# Mutations in a minibinder against a Pediococcus transcriptional regulator

The target was a helix-turn-helix transcriptional regulator from Pediococcus.

Target sequence: MVISQEQLGQELQNAMARQDITAKELAYRLGLKSVSTISMWTRGERQVTEARLYDLCRVLDDWRFRFKVASYIAGIDLLGDNEYQDNVLAQHNRVLKEESERKQVDPIYYDVISRGATDDEQVIMEHDKESFEEIQAEISEWVTGKEQILCKQTI

Starting binder sequence: SRARRYRVLARELRDVLRRARRQIEESAEQYRRGEISPDVVVDREASYFDDALAELRALRRRADDDDD

Here is the predicted structure of the unmutated complex.
């Protein structure tokens, strides 16, 4: 499973904490009648509509949350298990590592495809895995870069 | 096969995300050059990401349909 309603609620709470936004302020900016709606969302007790997910992304302006919402809506785990790191150089080195790993399996994969041996599931799954890990590393680098810029700004 | 469909999806995902990143970074550069205001940058970033999200959702819907 990519991201559950409960996990999305936790990510909303985490984004509110990162941006120092209270449930009261968030409800006000969204035009909600009740602050309890935010609490129900963060606990996963109420589904957040897609329109409200777009609203939340705009109001919070939190790049990690944006990619969690995208993962939730698209059903694709865009961030994976990558730990948050505030070191952009370390994140870039991870991107290079994942690119190298994907490139190591490219020739074998393209040979399999060119021969029509598409039932060689191990080679195909390995290439798919490395391709997604490369994408996830690129997203994590992007998010970390955005977060470091925000961390240097005064409130 | 399923693995082949995942590879096509990964490439399309990468294309969508790289395009959105390029658009967002170009907007940030225009701001640094004094060509647009901070409010315009914020609105453009949100708009470009919303468009990318719609594209990701469309990619998933096509992948689901192809499994039939």
């Amino acid at each position: 499973m990519v991201i559950s309603q409960e996990q999305l609620g936790q990510e909303l709470q985490n984004a509110m904490a990162r941006q120092d936004i209270t449930a009261k302020e968030l409800a006000y900016r969204l035009g909600l009648k009740s602050v309890s709606t935010i609490s129900m969302w963060t606990r996963g007790e109420r589904q957040v509509t897609e329109a409200r997910l777009y609203d939340l992304c705009r109001v919070l302006d939190d790049w990690r949350f944006r990619f969690k919402v995208a993962s939730y809506i698209a059903g694709i785990d865009l961030l994976g298990d990558n730990e948050y790191q505030d070191n952009v150089l370390a994140q870039h080195n991870r991107v290079l590592k994942e690119e190298s790993e994907r490139k190591q399996v490219d020739p074998i994969y393209y040979d399999v495809i060119s021969r029509g041996a598409t039932d060689d599931e191990q080679v195909i799954m390995e290439h798919d895995k490395e391709s997604f890990e490369e994408i996830q590393a690129e997203i994590s680098e992007w998010v970390t870069g955005k977060e470091q810029i925000l961390c240097k700004q005064t409130i | 096969s399923r693995a082949r469909r995942y590879r096509v999806l990964a490439r399309e995902l990468r294309d969508v995300l790289r395009r959105a990143r390029r658009q967002i970074e170009e907007s940030a550069e225009q701001y640094r050059r004094g060509e647009i205001s901070p409010d315009v940058v914020v609105d453009r970033e949100a708009s470009y990401f919303d468009d990318a999200l719609a594209e990701l959702r469309a990619l998933r819907r096509r992948a689901d349909d192809d499994d039939d």

All structures and binding effects described here were computed, not measured.

1. The first candidate combined L13F, A46P, L56M and R60F. On the binder's first helix, Leu13 lay against target Phe132 and Ile135. On its second, Ala46 met target Arg58, Leu56 grazed target Ala70, Ala74 and Leu78, and Arg60 rested on target Ala74 and Gly75, hydrogen-bonding to the latter's backbone. By the model, this candidate was far less likely to bind than the starting design, which remained the baseline. No reliable pose emerged. Proline within a helix was an obvious suspect, but its effect was not isolated.

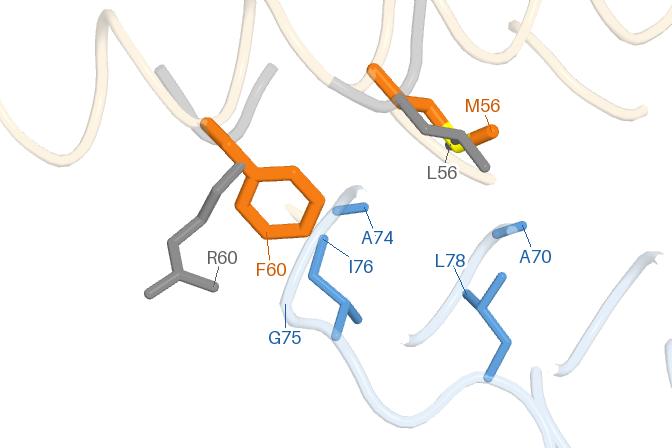
R60F and L56M overlaid on the baseline pose near target Ala70, Ala74, Gly75 and Leu78, with old side chains gray, new ones orange and target residues blue. These views use one predicted model apiece and draw its polar contacts as dashes; the text goes by what most predictions agree on, which may be fewer bonds.

2. I24Y changed a first-helix isoleucine that nestled against target Trp63 and Trp142. The predicted likelihood of binding fell sharply, and the binder could not be placed with confidence. Tyrosine may have been too long or too polar for the space beside these tryptophans.

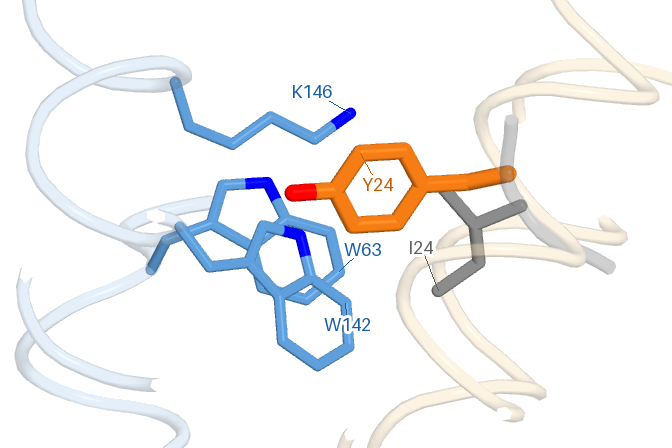
I24Y overlaid on the baseline pose, with target Trp63, Trp142 and Lys146.

3. R7L, E45H, A46E and L53F came together. Binder Arg7 had touched target Tyr109, and Ala46 target Arg58. Binder Glu45 lay on target Trp63 and paired with Lys146, close to the like charge of Asp61, while binder Leu53 sat against target Tyr54, Ala70 and Ile73. The model rated binding much less likely. Phenylalanine might have crowded the leucine's site, but without a dependable structure the cause stayed open.

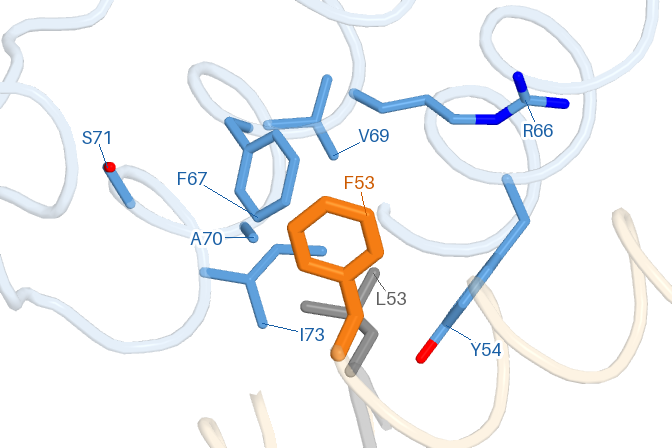
L53F on the baseline pose, among target Tyr54, Phe67, Ala70 and Ile73.

4. This candidate carried R4Y, Y6S, R14W and E45K. In the binder, Arg4 had no stable partner, Tyr6 touched target Asp128, and Glu45 paired with target Lys146. Binder Arg14 formed a salt bridge with target Glu134 and leaned on Ile135, near the like-charged Arg102. Binding became far less likely in the prediction, with no trustworthy pose. Removing the salt bridges could have contributed, as could losing the ring of Tyr6.

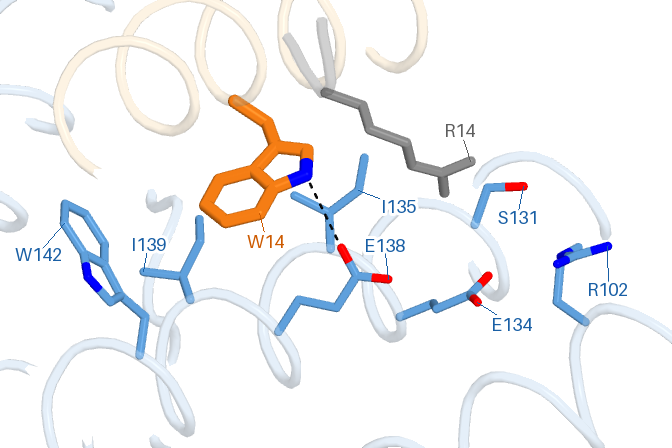
R14W beside target Arg102, Glu134, Ile135 and Glu138.

5. A3V, R7W, R14W and L17M all fell on the first helix, where the original residues touched target Ile124, Tyr109, Ile135 and Ile139, respectively, and Arg14 also paired with target Glu134. The candidate was much less likely to bind, by the model, and its position was uncertain. Trading flexible, charged arginines for bulky rings may have suited this partly acidic surface poorly.

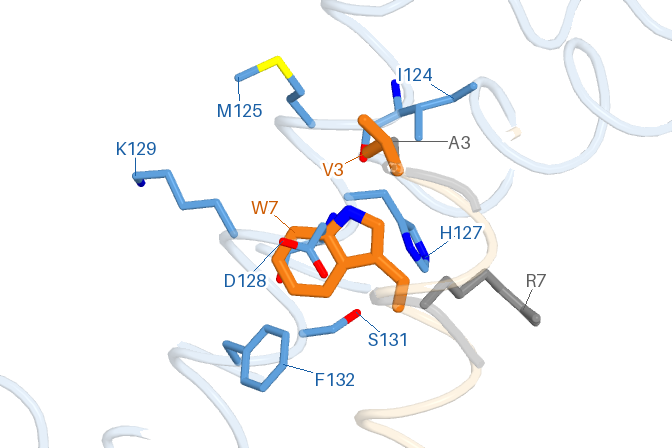
R7W and A3V overlaid on the baseline pose, near target Ile124, Met125 and Asp128.

6. A3S, Y6F, L13F and R60Q altered binder residues that contacted target Ile124, Asp128, the Phe132 and Ile135 patch, and the Gly75 backbone, in that order. The modelled chance of binding dropped steeply, leaving no convincing complex to inspect. As in candidate 1, L13F was accompanied by loss of Arg60, so neither could be singled out.

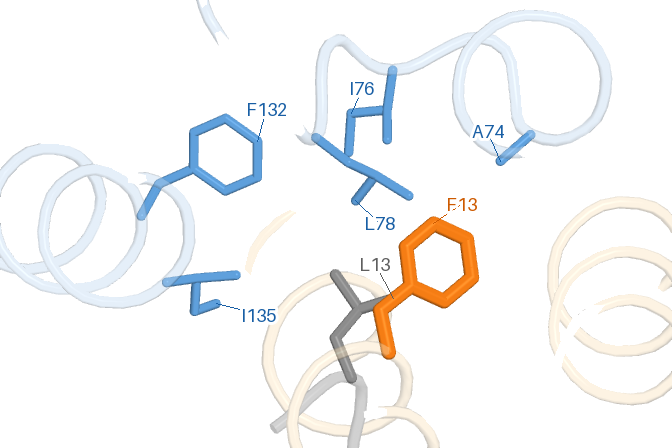
L13F with target Ile76, Leu78, Phe132 and Ile135.

7. R60V alone replaced the second-helix arginine that lay on target Ala74 and hydrogen-bonded to the Gly75 backbone. The model judged this candidate far less likely to bind and found no firm placement for it. Valine lacks arginine's reach and side-chain hydrogen-bond donors. A need for a long donor here would also fit the candidates carrying phenylalanine and glutamine, although those had other mutations.

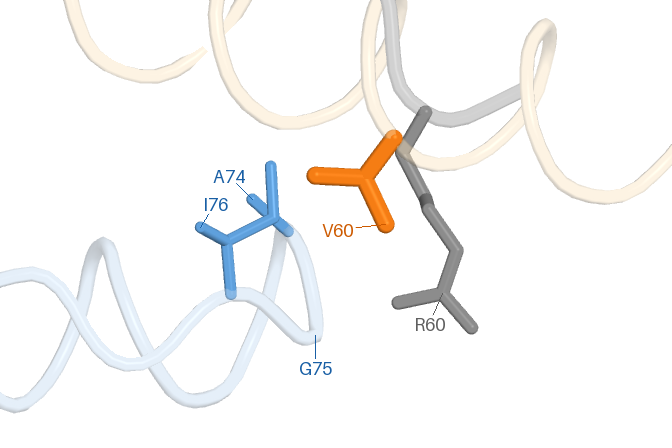
R60V on the baseline pose, beside target Ala74, Gly75 and Ile76.

8. L56F enlarged a second-helix leucine that only brushed target Ala70, Ala74 and Leu78. Binding was predicted to be much less likely. No pose was secure enough to show why, but the light contact perhaps did not mean there was room for a rigid ring.

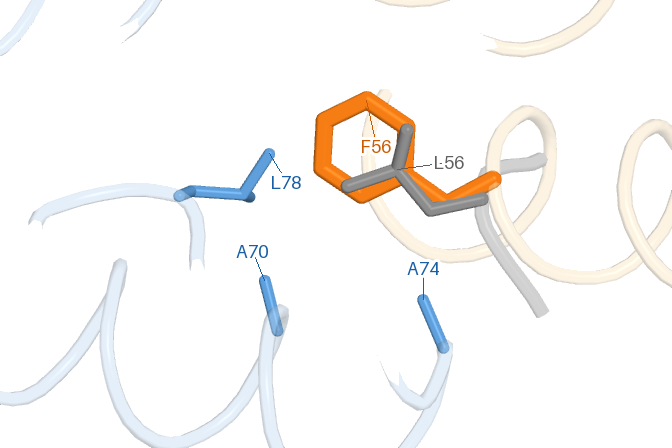
L56F facing target Ala70, Ala74 and Leu78.

9. F49M exchanged the second-helix phenylalanine seated against target Trp63, Arg66 and Phe67. The computed likelihood of binding fell a long way, and the complex was poorly defined. Methionine kept the hydrophobic character but probably could not replace a flat ring among aromatic neighbours.

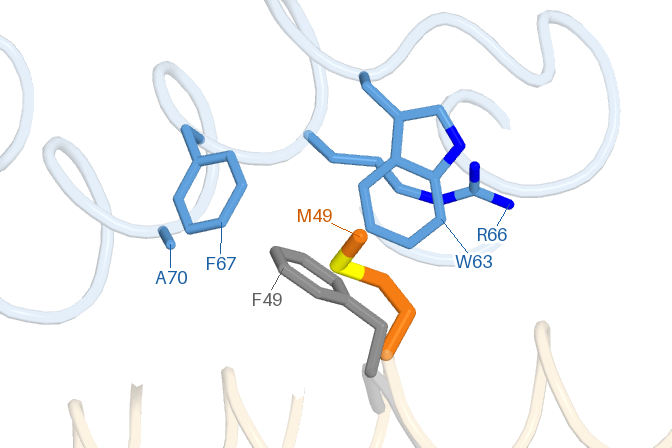
F49M overlaid on the baseline pose, with target Trp63, Arg66, Phe67 and Ala70.

10. A28L lengthened a first-helix residue with no persistent target contact. By the model, this made binding far less likely. There was no reliable pose, and the baseline's contacts did not explain the loss.

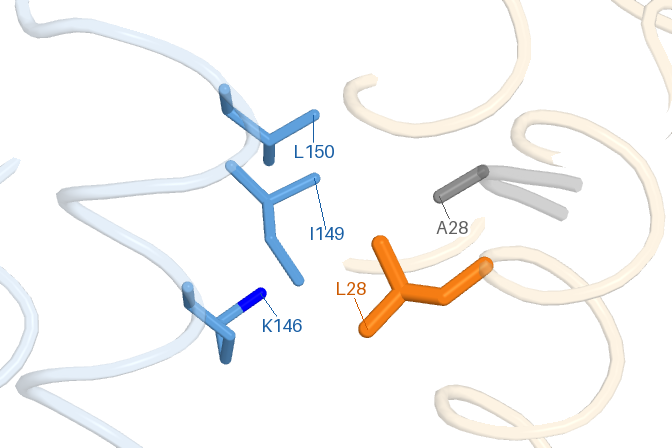
A28L near target Lys146, Ile149 and Leu150.

11. R18N replaced a first-helix arginine that formed a salt bridge with target Glu138. The candidate came out much less likely to bind in the model, without a settled position. Short, neutral asparagine presumably could not stand in for that charge pairing.

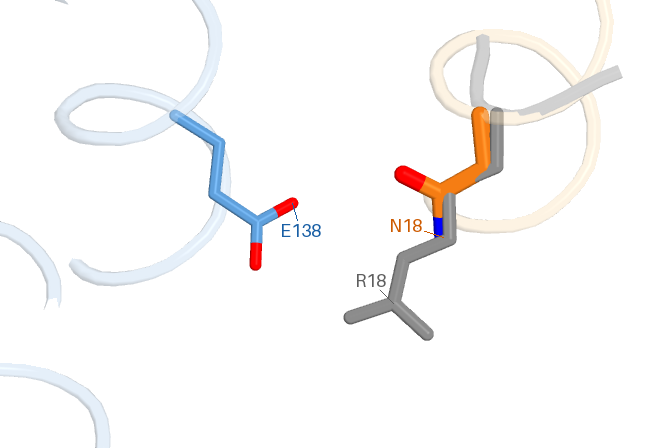
R18N on the baseline pose, opposite target Glu138.

12. E45L changed only the second-helix glutamate that touched target Trp63 and lay between target Lys146 and Asp61. Predicted binding became far less likely, and no credible pose remained. Leucine, like histidine and lysine earlier, removed the negative charge near Asp61, so any relief of repulsion was apparently outweighed by what glutamate supplied.

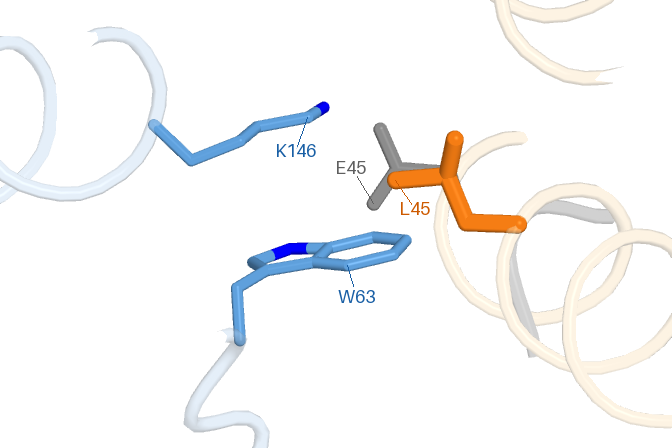
E45L overlaid on the baseline pose, with target Trp63 and Lys146.

13. F49V put a small, branched side chain in place of the binder ring that met target Trp63, Arg66 and Phe67. The model found binding much less likely and could not place the binder reliably, so the starting design was still the baseline. Together with F49M, this suggested that the site needed aromatic size and shape as well as hydrophobicity.

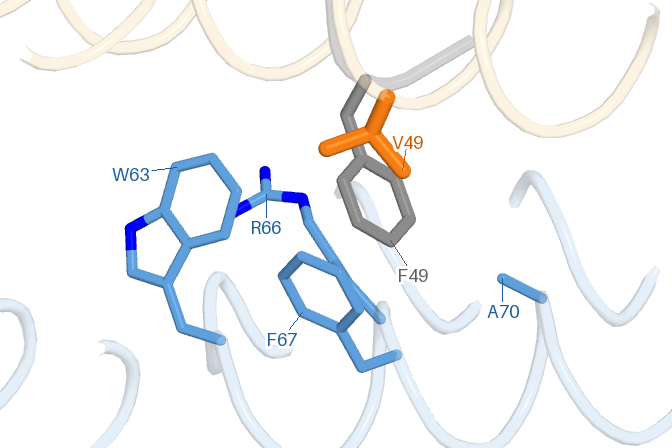
F49V among target Trp63, Arg66, Phe67 and Ala70.

14. E25D shortened a first-helix glutamate that had no lasting contact with the target. This candidate was more likely to bind, by the model, and became the baseline. Asp25 had no steady partner either, but binder Leu17 gained contact with target Leu78, and binder Arg18 and Arg21 formed salt bridges with target Glu134 and Glu141, respectively. Binder Leu13 lost touch with target Phe132. The helix may have settled differently, though no direct contact explained why.

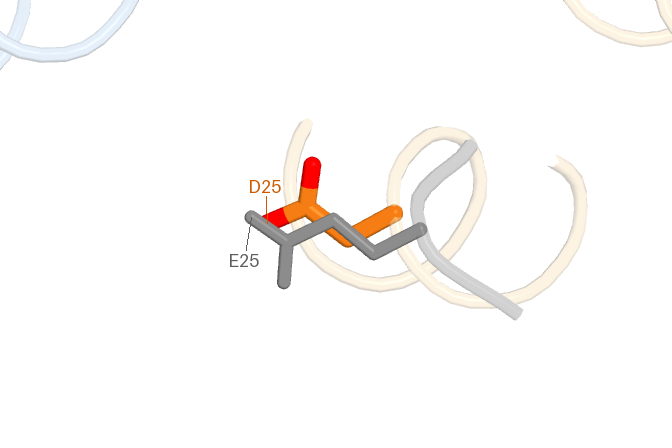
E25D, with no target residue close enough to be drawn.

15. L17W, added to E25D, enlarged the first-helix leucine that touched target Leu78 and Ile139. The predicted likelihood of binding rose, and the mutation joined the baseline. Trp17 lay against target Phe67, Ile139 and Trp142. Binder Leu13 settled against target Phe132 and Ile135, and binder Asp25 hydrogen-bonded to target Trp142. Salt bridges from binder Arg18, Arg21 and Glu45 to target Glu134, Glu141 and Lys146, respectively, were lost, so the Lys146 pairing alone was unlikely to explain Glu45's value. The broad indole probably filled this aromatic site better than leucine. Methionine, tried here only alongside other mutations, offered no such ring.

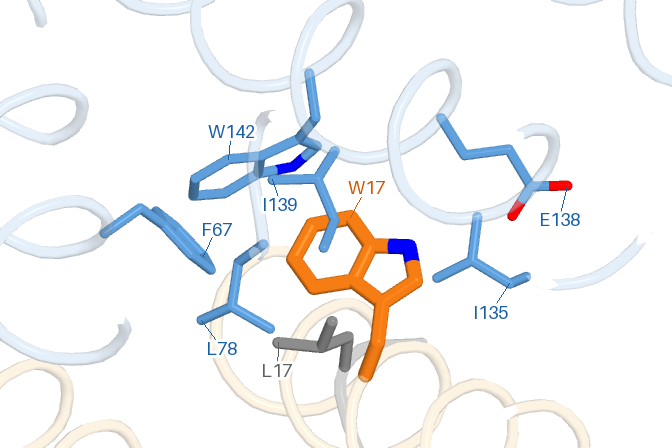
L17W with target Phe67, Leu78, Glu138, Ile139 and Trp142.

16. V42R, D50L, A54D and R57M all lay on the second helix. Binder Val42 and Ala54 had no stable contacts. Binder Asp50 touched target Tyr54 and paired with Arg58, while binder Arg57 paired with target Glu50 and rested on Ile73 and Ala74. The model rated this candidate more likely to bind than the baseline, and all four mutations were kept. Arg42 only skimmed target Asp61, Leu50 lay against target Tyr54 and Arg58, Asp54 touched and hydrogen-bonded to that tyrosine, and Met57 covered target Ile73 and Ala74. Binder Ser47 gained a hydrogen bond to target Arg58. Binder Phe49 traded target Ala70 for Cys57, binder Leu56 traded target Leu78 for Ala74, and binder Leu53 lost target Ile73. Nonpolar packing and new hydrogen bonds may have outweighed the lost salt bridges, but no single mutation could be credited.

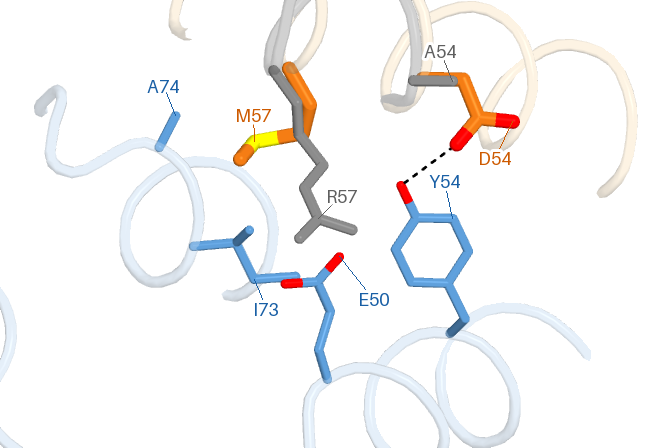
R57M and A54D beside target Glu50, Tyr54, Ile73 and Ala74.

Candidate 16 was the best design overall, carrying L17W, E25D, V42R, D50L, A54D and R57M. By the model, it was far more likely to bind than the starting design, and its interface was predicted with confidence.

Final binder sequence: SRARRYRVLARELRDVWRRARRQIDESAEQYRRGEISPDVVRDREASYFLDALDELMALRRRADDDDD

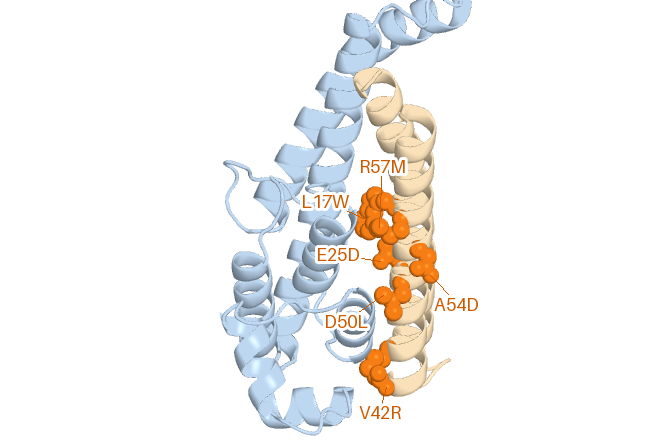
The whole final complex, with the target pale blue, the binder pale orange and side chains that differ from the start as orange spheres.

The predictions favored a binder with well-fitted hydrophobic side chains against the target's aromatic Trp63, Phe67 and Trp142: tryptophan at binder position 17, isoleucine at 24 and phenylalanine at 49. Leucines at 13, 53 and 56 extended that surface. Around it, they favored arginine at 18, facing target Glu134 and Glu138, aspartate at 25 beside target Trp142, glutamate at 45 against target Trp63, and arginine at 60, which in the final complex reached the backbone of target Ala74. Binder Leu50, Asp54 and Met57 suited the region around target Tyr54 and Ile73, though they were supported only as a group with Arg42.

On the starting design, the predictions argued against removing the ring at 49, adding bulk at 24, 28 or 56, and swapping the charged residues at 18, 45 or 60 for short or nonpolar ones. They tolerated the loss of some salt bridges where new packing and hydrogen bonds came with it.